# Designing a minibinder for a DUF1905 protein

Our target is a DUF1905 domain-containing protein from an Actinomycetota bacterium. The site spans several strands, with loops and short helices around them, and mixes aromatic and polar side chains.

Here is the target: MPYEFKTKGELFEWRGPAPFYFVKVDPKTSALIKQRSRALSYGWGVLHVNGEISGIKFETALIPKDETYYFPIKNAVRQTLDLQLDDEVRIEFNLGKGIA

And here is our starting binder, 80 residues in three helices: DEEEEEEEEWMKRLIKLMKELKAAVDELVERPDSPELKEKVEKIFSERVKVLSEFFGDFFDPEEEMENFRKYVDRKIAER

The predicted pose of the binder on its target:
């Protein structure tokens, strides 16, 4: 099944109580997501996504911040693909349950 | 796997709060002068900020998140 959305951005780390890794969604894709989320009647909050990076599938949630969304990258995905900080990461994804 | 379960926990908690928040905001939009509904909405959103801080630390500014949310609610009320 095809993915409806794609984005790319540089991988960065944010350290709270534990480290998390993110990709910031580009502005054009962010606008499309906002449009779609309004149609799906989502309120203020996270958006469940099913995505894929370089053939590796995953589920996560996009977190709204600074008029865009941030894509958390699971440690298993990062380690499997040996992603490094500042690498450009290309992500294809669908909102909601996505493709089984 | 314990690490995978922890990563899913923040998502599950935030999704649950999002659903509760949407319902509470819809009620407040219908009765915007209700102090009870205002308190309910703010309590749920404060819990969302607490979860964000618990997992992501300073990535999210609690005061900025609350202010942006209040603007969102005000816009929803004005558009009703």
């Amino acid at each position: 099944m095809p993915y409806e959305f794609k984005t790319k951005g540089e991988l960065f780390e944010w350290r709270g109580p534990a480290p998390f890794y993110f990709v910031k969604v580009d502005p054009k894709t962010s606008a499309l997501i906002k449009q779609r989320s309004r149609a799906l009647s989502y309120g203020w909050g996270v958006l469940h996504v099913n995505g894929e990076i370089s053939g590796i599938k995953f589920e996560t949630a996009l977190i709204p911040k600074d008029e865009t969304y941030y894509f958390p990258i699971k440690n298993a995905v990062r380690q499997t693909l040996d992603l490094q900080l500042d690498d450009e990461v290309r992500i294809e994804f669908n909102l909601g349950k996505g493709i089984a | 796997d314990e690490e995978e379960e922890e990563e899913e926990e923040w998502m599950k908690r935030l999704i649950k709060l999002m659903k509760e928040l949407k319902a509470a905001v819809d009620e407040l939009v219908e009765r915007p002068d209700s102090p009870e509904l205002k308190e309910k909405v703010e309590k749920i959103f404060s819990e969302r900020v607490k979860v964000l801080s618990e997992f992501f630390g300073d990535f999210f500014d609690p005061e900025e998140e609350m202010e942006n949310f209040r603007k969102y609610v005000d816009r929803k009320i004005a558009e009703r």

Structures and binding changes alike come from a prediction model, and nothing is measured. We compare each design with the template, the best so far. Mutations are always in the binder, and the residues they touch are the target's.

## Phe60Val and Tyr72His

Phe60, in a binder loop, rests on target Ile63, and Tyr72, in helix 3, on Trp44. Predicted binding is about the same, so we keep the template. Val60 finds no steady partner, while His72 still meets Trp44, suggesting that either ring serves.

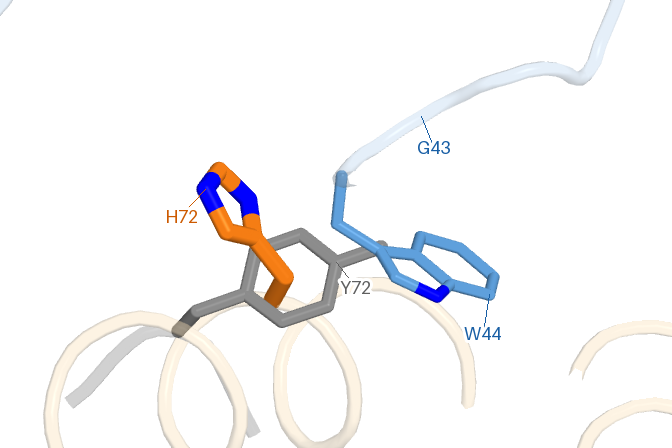
Tyr72His beside target Gly43 and Trp44, with the old side chain gray, the new one orange and the target's residues blue. Throughout, dashed lines are the polar contacts of just the one model drawn; a bond that most other predictions lack is treated as absent in the text.

## Trp10Tyr

Trp10, in helix 1, lies against target Phe20, Ala61, Ile63 and Pro72. Tyrosine leaves predicted binding essentially unchanged, and tryptophan stays. The model cannot place this variant reliably, so we have no structural explanation.

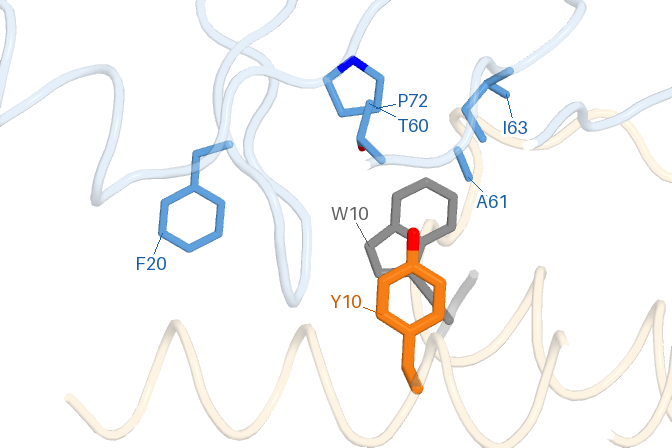
Trp10Tyr with target Phe20, Thr60, Ala61, Ile63 and Pro72.

## Met11Lys, Phe45Gln, Asp58Arg and Phe59Trp

Met11 touches target Thr60. In helix 2, Phe45 meets Trp44, Asp58 grazes Trp14, and Phe59 nestles among Phe12, Trp14, Phe22, Lys65 and Tyr70. This design is predicted to bind more weakly, and we drop it. Its pose is uncertain, though making two hydrophobic contact residues polar could plausibly contribute.

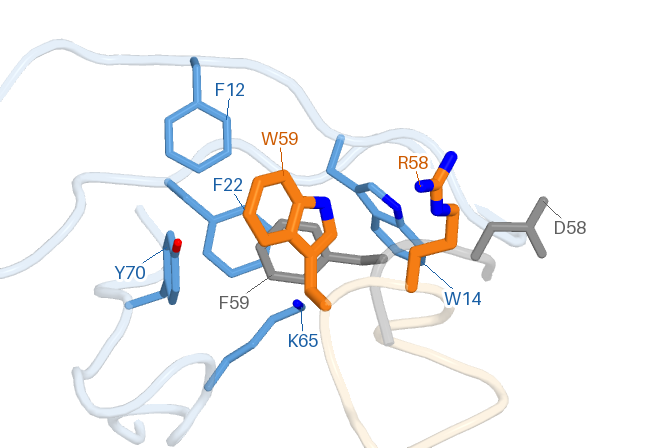
Phe59Trp and Asp58Arg with target Phe12, Trp14, Phe22, Lys65 and Tyr70.

## Glu3Gly

Glu3, near the start of helix 1, only brushes target Asn75. Glycine makes little difference to predicted binding, and the template stands. The pose is again unreliable, but so light a contact may offer little to lose.

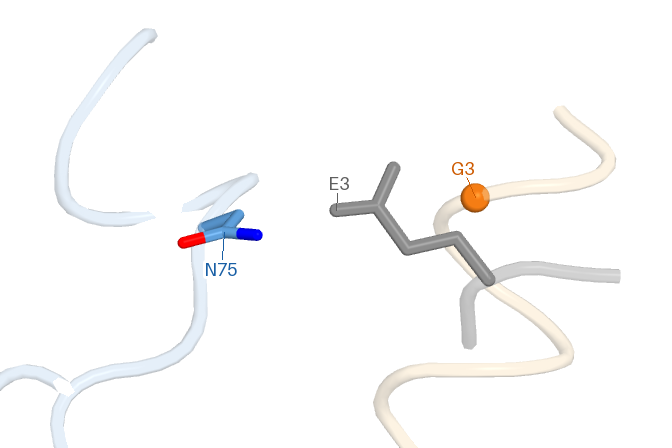
Glu3Gly beside target Asn75.

## Phe55Leu and Glu64Ala

Phe55, in helix 2, leans on target Phe20, while Glu64, in helix 3, sits near the like-charged Asp66. Predicted binding holds level, so neither mutation is kept. Leu55 retains Phe20 and the charge clash disappears, but the binder shifts and its Trp10 loses contacts, perhaps offsetting any gain.

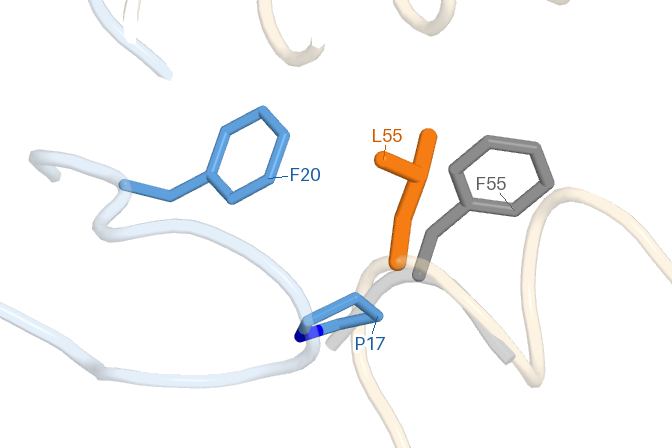
Phe55Leu with target Pro17 and Phe20.

## Glu8Asp, Leu21Asn, Tyr72His and Lys76Arg

Glu8 skims target Lys74, and Leu21 skims Trp44. Tyr72 rests on Trp44, and Lys76 has no steady partner. Together, the mutations are predicted to boost binding, and this becomes our template.

In a shifted pose, Asp8 forms a salt bridge with Lys74, and Asn21 meets Trp44. His72 and Arg76 both hydrogen-bond to the backbone of target Ser41. These polar links may explain the gain, but we cannot credit any one mutation.

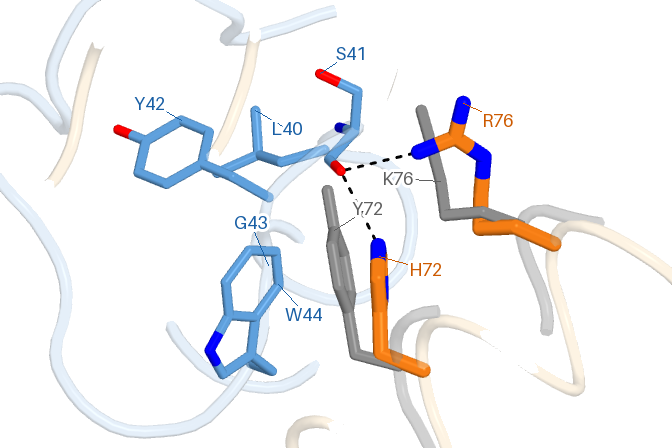
Tyr72His and Lys76Arg with target Leu40, Ser41, Tyr42, Gly43 and Trp44, the old binder laid onto the new pose.

## Lys12Asp and Ile15Val

In helix 1, Lys12 has no lasting contact, and Ile15 touches target His48 and Glu59. The pair is predicted to bind much more tightly, so we carry both forward.

Asp12 forms a salt bridge with target Lys74, and the smaller Val15 adds Thr60 to its neighbors. The binder shifts again, bringing its Glu4 to Asn75 and Arg78. Swapping a positive charge for a negative one near Lys74 probably helps, though the smaller valine may also let the helix settle.

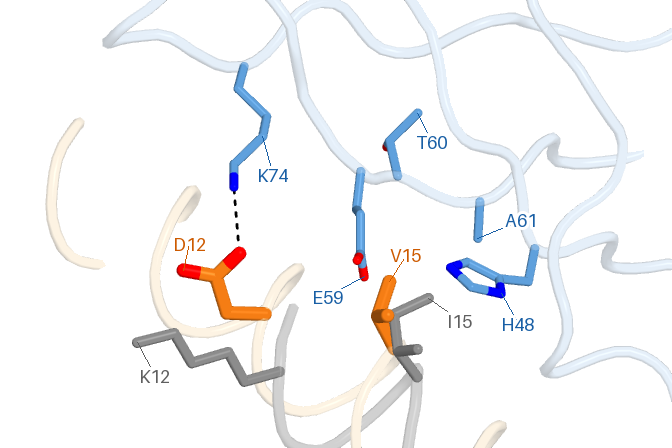
Ile15Val and Lys12Asp with target His48, Glu59, Thr60, Ala61 and Lys74.

## Asp8Thr and Leu14Asp

Asp8 now lies against target Lys74 and hydrogen-bonds to the backbone of Asn75 and Ala76. Leu14 lightly touches Val46 and Ala61. These mutations are predicted to diminish binding sharply, and we discard them.

Asp14 hydrogen-bonds to His48, but Thr8 has no steady contact, and the shifted binder loses Glu4's hold on Asn75 and Arg78. Lost hydrogen bonds or a charge beside hydrophobic residues could be responsible.

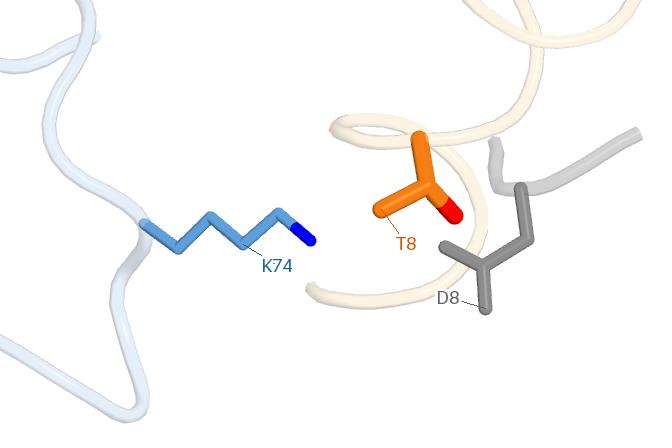
Asp8Thr near target Lys74, the old binder laid onto the new pose.

## Glu7Asp, His72Tyr, Arg75Ala and Arg76Lys

Glu7 lies along target Ala18, Pro19 and Phe20 and hydrogen-bonds to Asn75. His72 touches Ser41 and Tyr42 and bonds to the Ala100 backbone, while both arginines only graze the target. The design is predicted to bind more weakly and is set aside.

Asp7 keeps only the Asn75 bond. Tyr72 meets Tyr42 and Ile99 without the backbone bond, Ala75 has no steady partner, and Lys76 brushes Ala39. Binder Glu4 also loses contacts, so the cost may be shared.

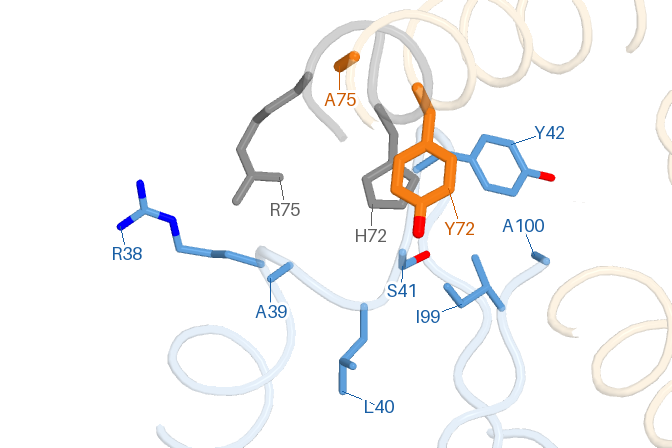
His72Tyr and Arg75Ala with target Arg38, Ala39, Leu40, Ser41, Tyr42, Ile99 and Ala100.

## Phe60Val

In the current template, Phe60 has no steady target contact. Valine alone is predicted to diminish binding, so phenylalanine stays. Val60 has no partner either, and the contacts do not explain the loss. The same mutation was part of a neutral pair earlier, so its effect may depend on context.

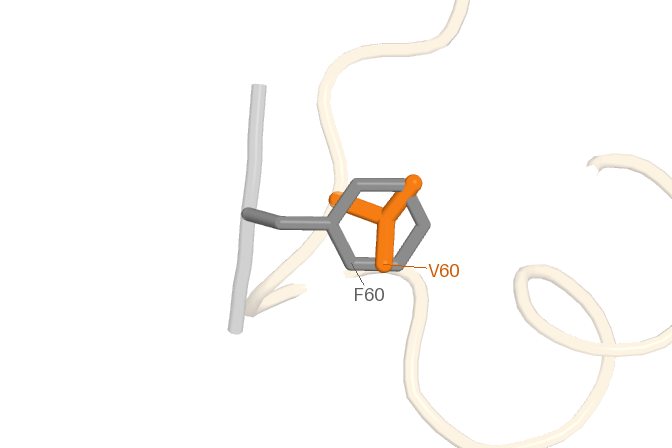
Phe60Val, with no target residue close enough to draw.

## Glu4Ser and Leu14Arg

Glu4 forms a salt bridge with target Arg78 and hydrogen bonds with Asn75 and Gln79, while Leu14 grazes Val46 and Ala61. This design is predicted to bind far more weakly, and we keep the template.

Ser4 retains only a hydrogen bond to Asn75, and Arg14 rests on Ala61. Serine lacks glutamate's reach and charge, but a charged residue at position 14 is again a possible cause.

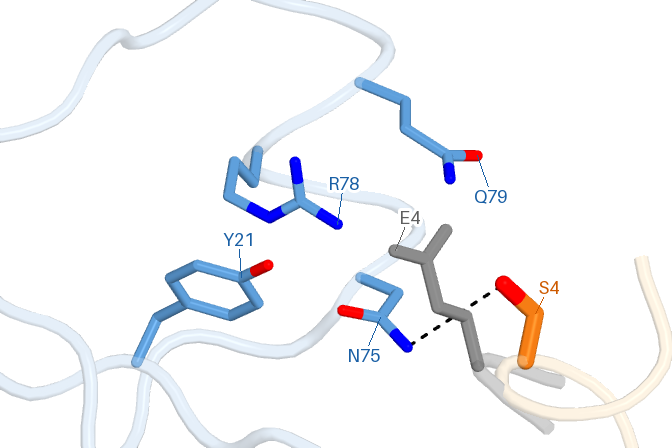
Glu4Ser with target Tyr21, Asn75, Arg78 and Gln79.

## Glu7Val

Glu7 still lies along target Ala18, Pro19 and Phe20, bonded to Asn75. Valine is predicted to boost binding, giving us a new template.

Val7 gives up the hydrogen bond and sits against Ala18 and Phe20, while binder Glu3 gains a salt bridge with target Arg15. This single mutation suggests that the patch prefers a nonpolar side chain to an acid, consistent with Asp7 failing to engage it.

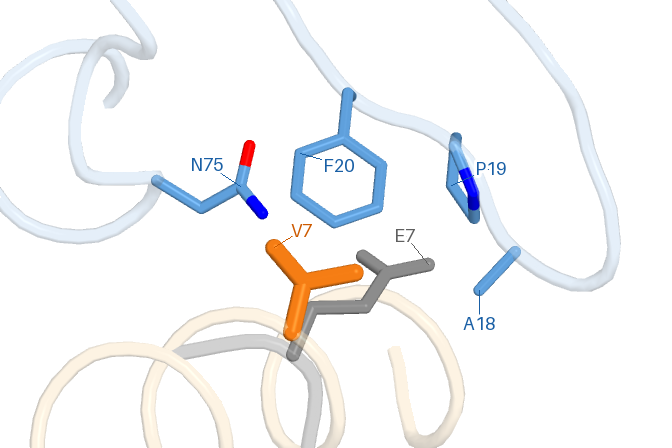
Glu7Val with target Ala18, Pro19, Phe20 and Asn75.

## Met11Leu and Glu54Lys

Met11 spans target Thr60, Pro72 and Lys74, and Glu54, in helix 2, brushes Pro17. Predicted binding hardly moves, and the template remains. Leu11 keeps only Pro72, and Lys54 stays peripheral. Gains elsewhere, such as binder Val7 reaching Pro19, may balance the losses.

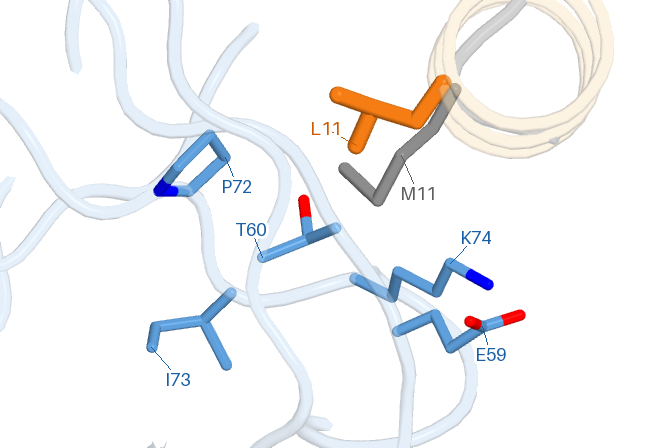
Met11Leu with target Glu59, Thr60, Pro72, Ile73 and Lys74.

## Glu4Phe, Met18Tyr, Val25Leu and Phe56Met

Glu4 holds target Asn75, Arg78 and Gln79. Met18 fits among Val46, Leu47, His48, Ala61 and Gly98, Val25 skims Ala100, and Phe56 meets Trp14, Phe20, Phe22 and Ile63. The combination is predicted to diminish binding greatly and is not kept.

Phe4 touches Pro19 and Asn75 but cannot form the salt bridge. Tyr18 lies toward Lys97 and Ile99, away from Val46 and Ala61. Leu25 reaches Ile99, and Met56 loses Ile63. Both the missing charge and poorer hydrophobic fit may matter.

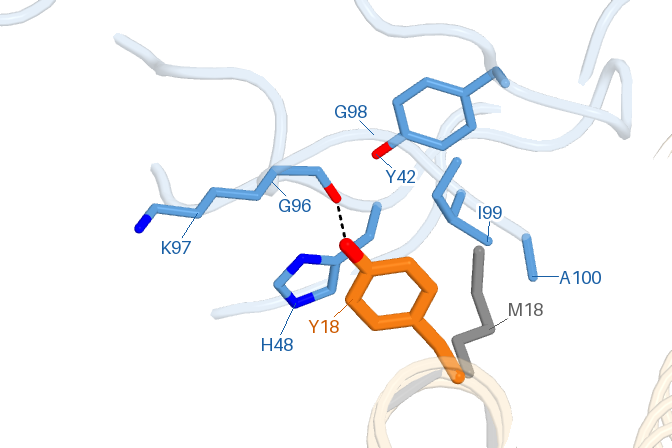
Met18Tyr with target Tyr42, His48, Gly96, Lys97, Gly98, Ile99 and Ala100.

## Asp8Tyr and Lys22Phe

Asp8 bonds to the backbone of target Asn75 and Ala76, and Lys22 lies along Gly98, Ile99 and Ala100. With both made aromatic, the binder is predicted to bind much more weakly, so the template stays.

Tyr8 touches only Lys74, Phe22 trades Ala100 for Tyr42, and binder Glu3 and Glu4 lose their salt bridges. As with threonine, the backbone bonds vanish, suggesting that aspartate suits position 8, although neither replacement is tested alone.

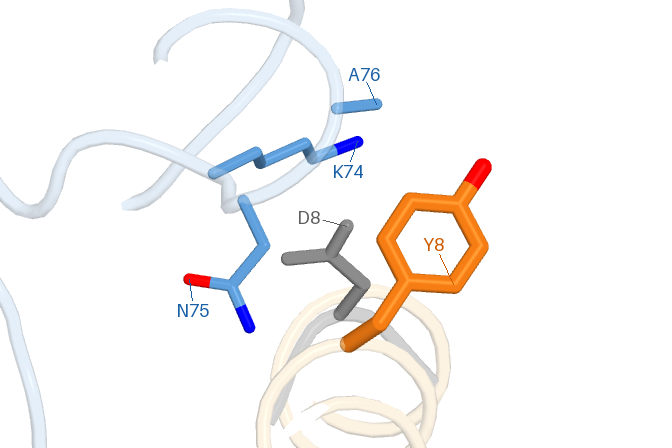
Asp8Tyr with target Lys74, Asn75 and Ala76.

## Phe55His and Arg76Trp

Phe55 covers target Pro17, Ala18 and Phe20, and Arg76 grazes Ala100. Predicted binding is about unchanged, and we keep neither mutation. His55 retains Phe20 and Trp76 meets Tyr42, while binder His72 loses its bond to Ala100. These exchanges may roughly cancel.

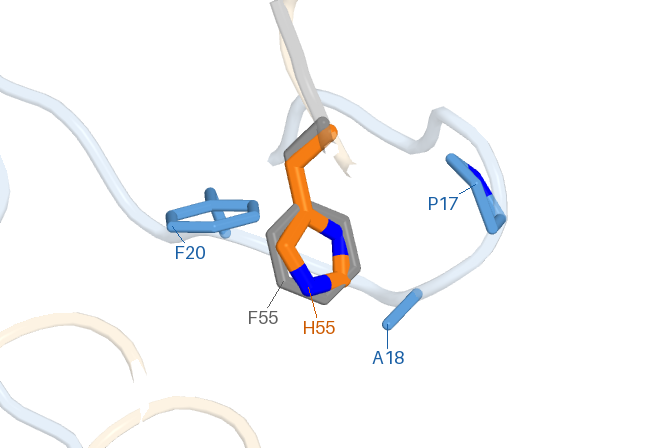
Phe55His with target Pro17, Ala18 and Phe20.

## The final design

Our best design carries Glu7Val, Glu8Asp, Lys12Asp, Ile15Val, Leu21Asn, Tyr72His and Lys76Arg. It is predicted to bind far more tightly than the starting binder, with a confidently modelled interface.

Here is its sequence: DEEEEEVDEWMDRLVKLMKENKAAVDELVERPDSPELKEKVEKIFSERVKVLSEFFGDFFDPEEEMENFRKHVDRRIAER

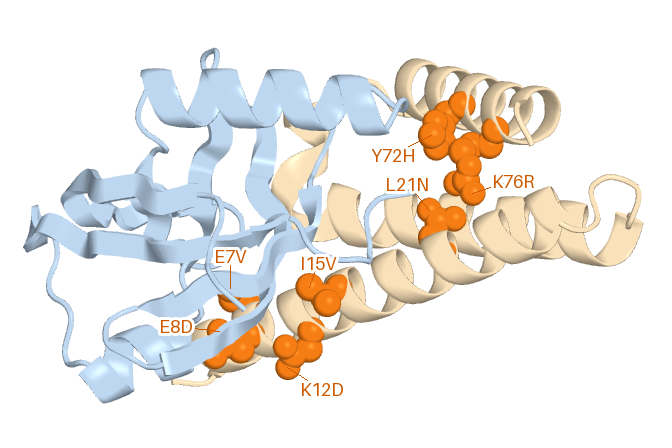
The final complex, target pale blue and binder pale orange, with side chains that differ from the start as orange spheres.

## What this target wants

The predictions favor an interface carried mainly by helix 1, with acids facing the target's positive charges and backbone. Binder Glu4 pairs with Arg78, Asp12 with Lys74, and Asp8 bonds to the backbone of Asn75 and Ala76. Between them, position 7 favors a small nonpolar side chain against Ala18 and Phe20, the one gain traced to a single mutation.

Binder Met11, Val15 and Met18 provide hydrophobic contact across the target's strands. Phe56 and Phe59 cover the patch around target Trp14 and Ile63, and His72 offers a polar ring to the backbone of Ser41 and Ala100. Position 55 appears more tolerant.

The predictions argue against replacing the acids at positions 4 and 8, charging position 14, or putting bulky rings at 18 and 22, though all these warnings come from combined mutations. They also favor keeping Phe60, even without a steady target contact.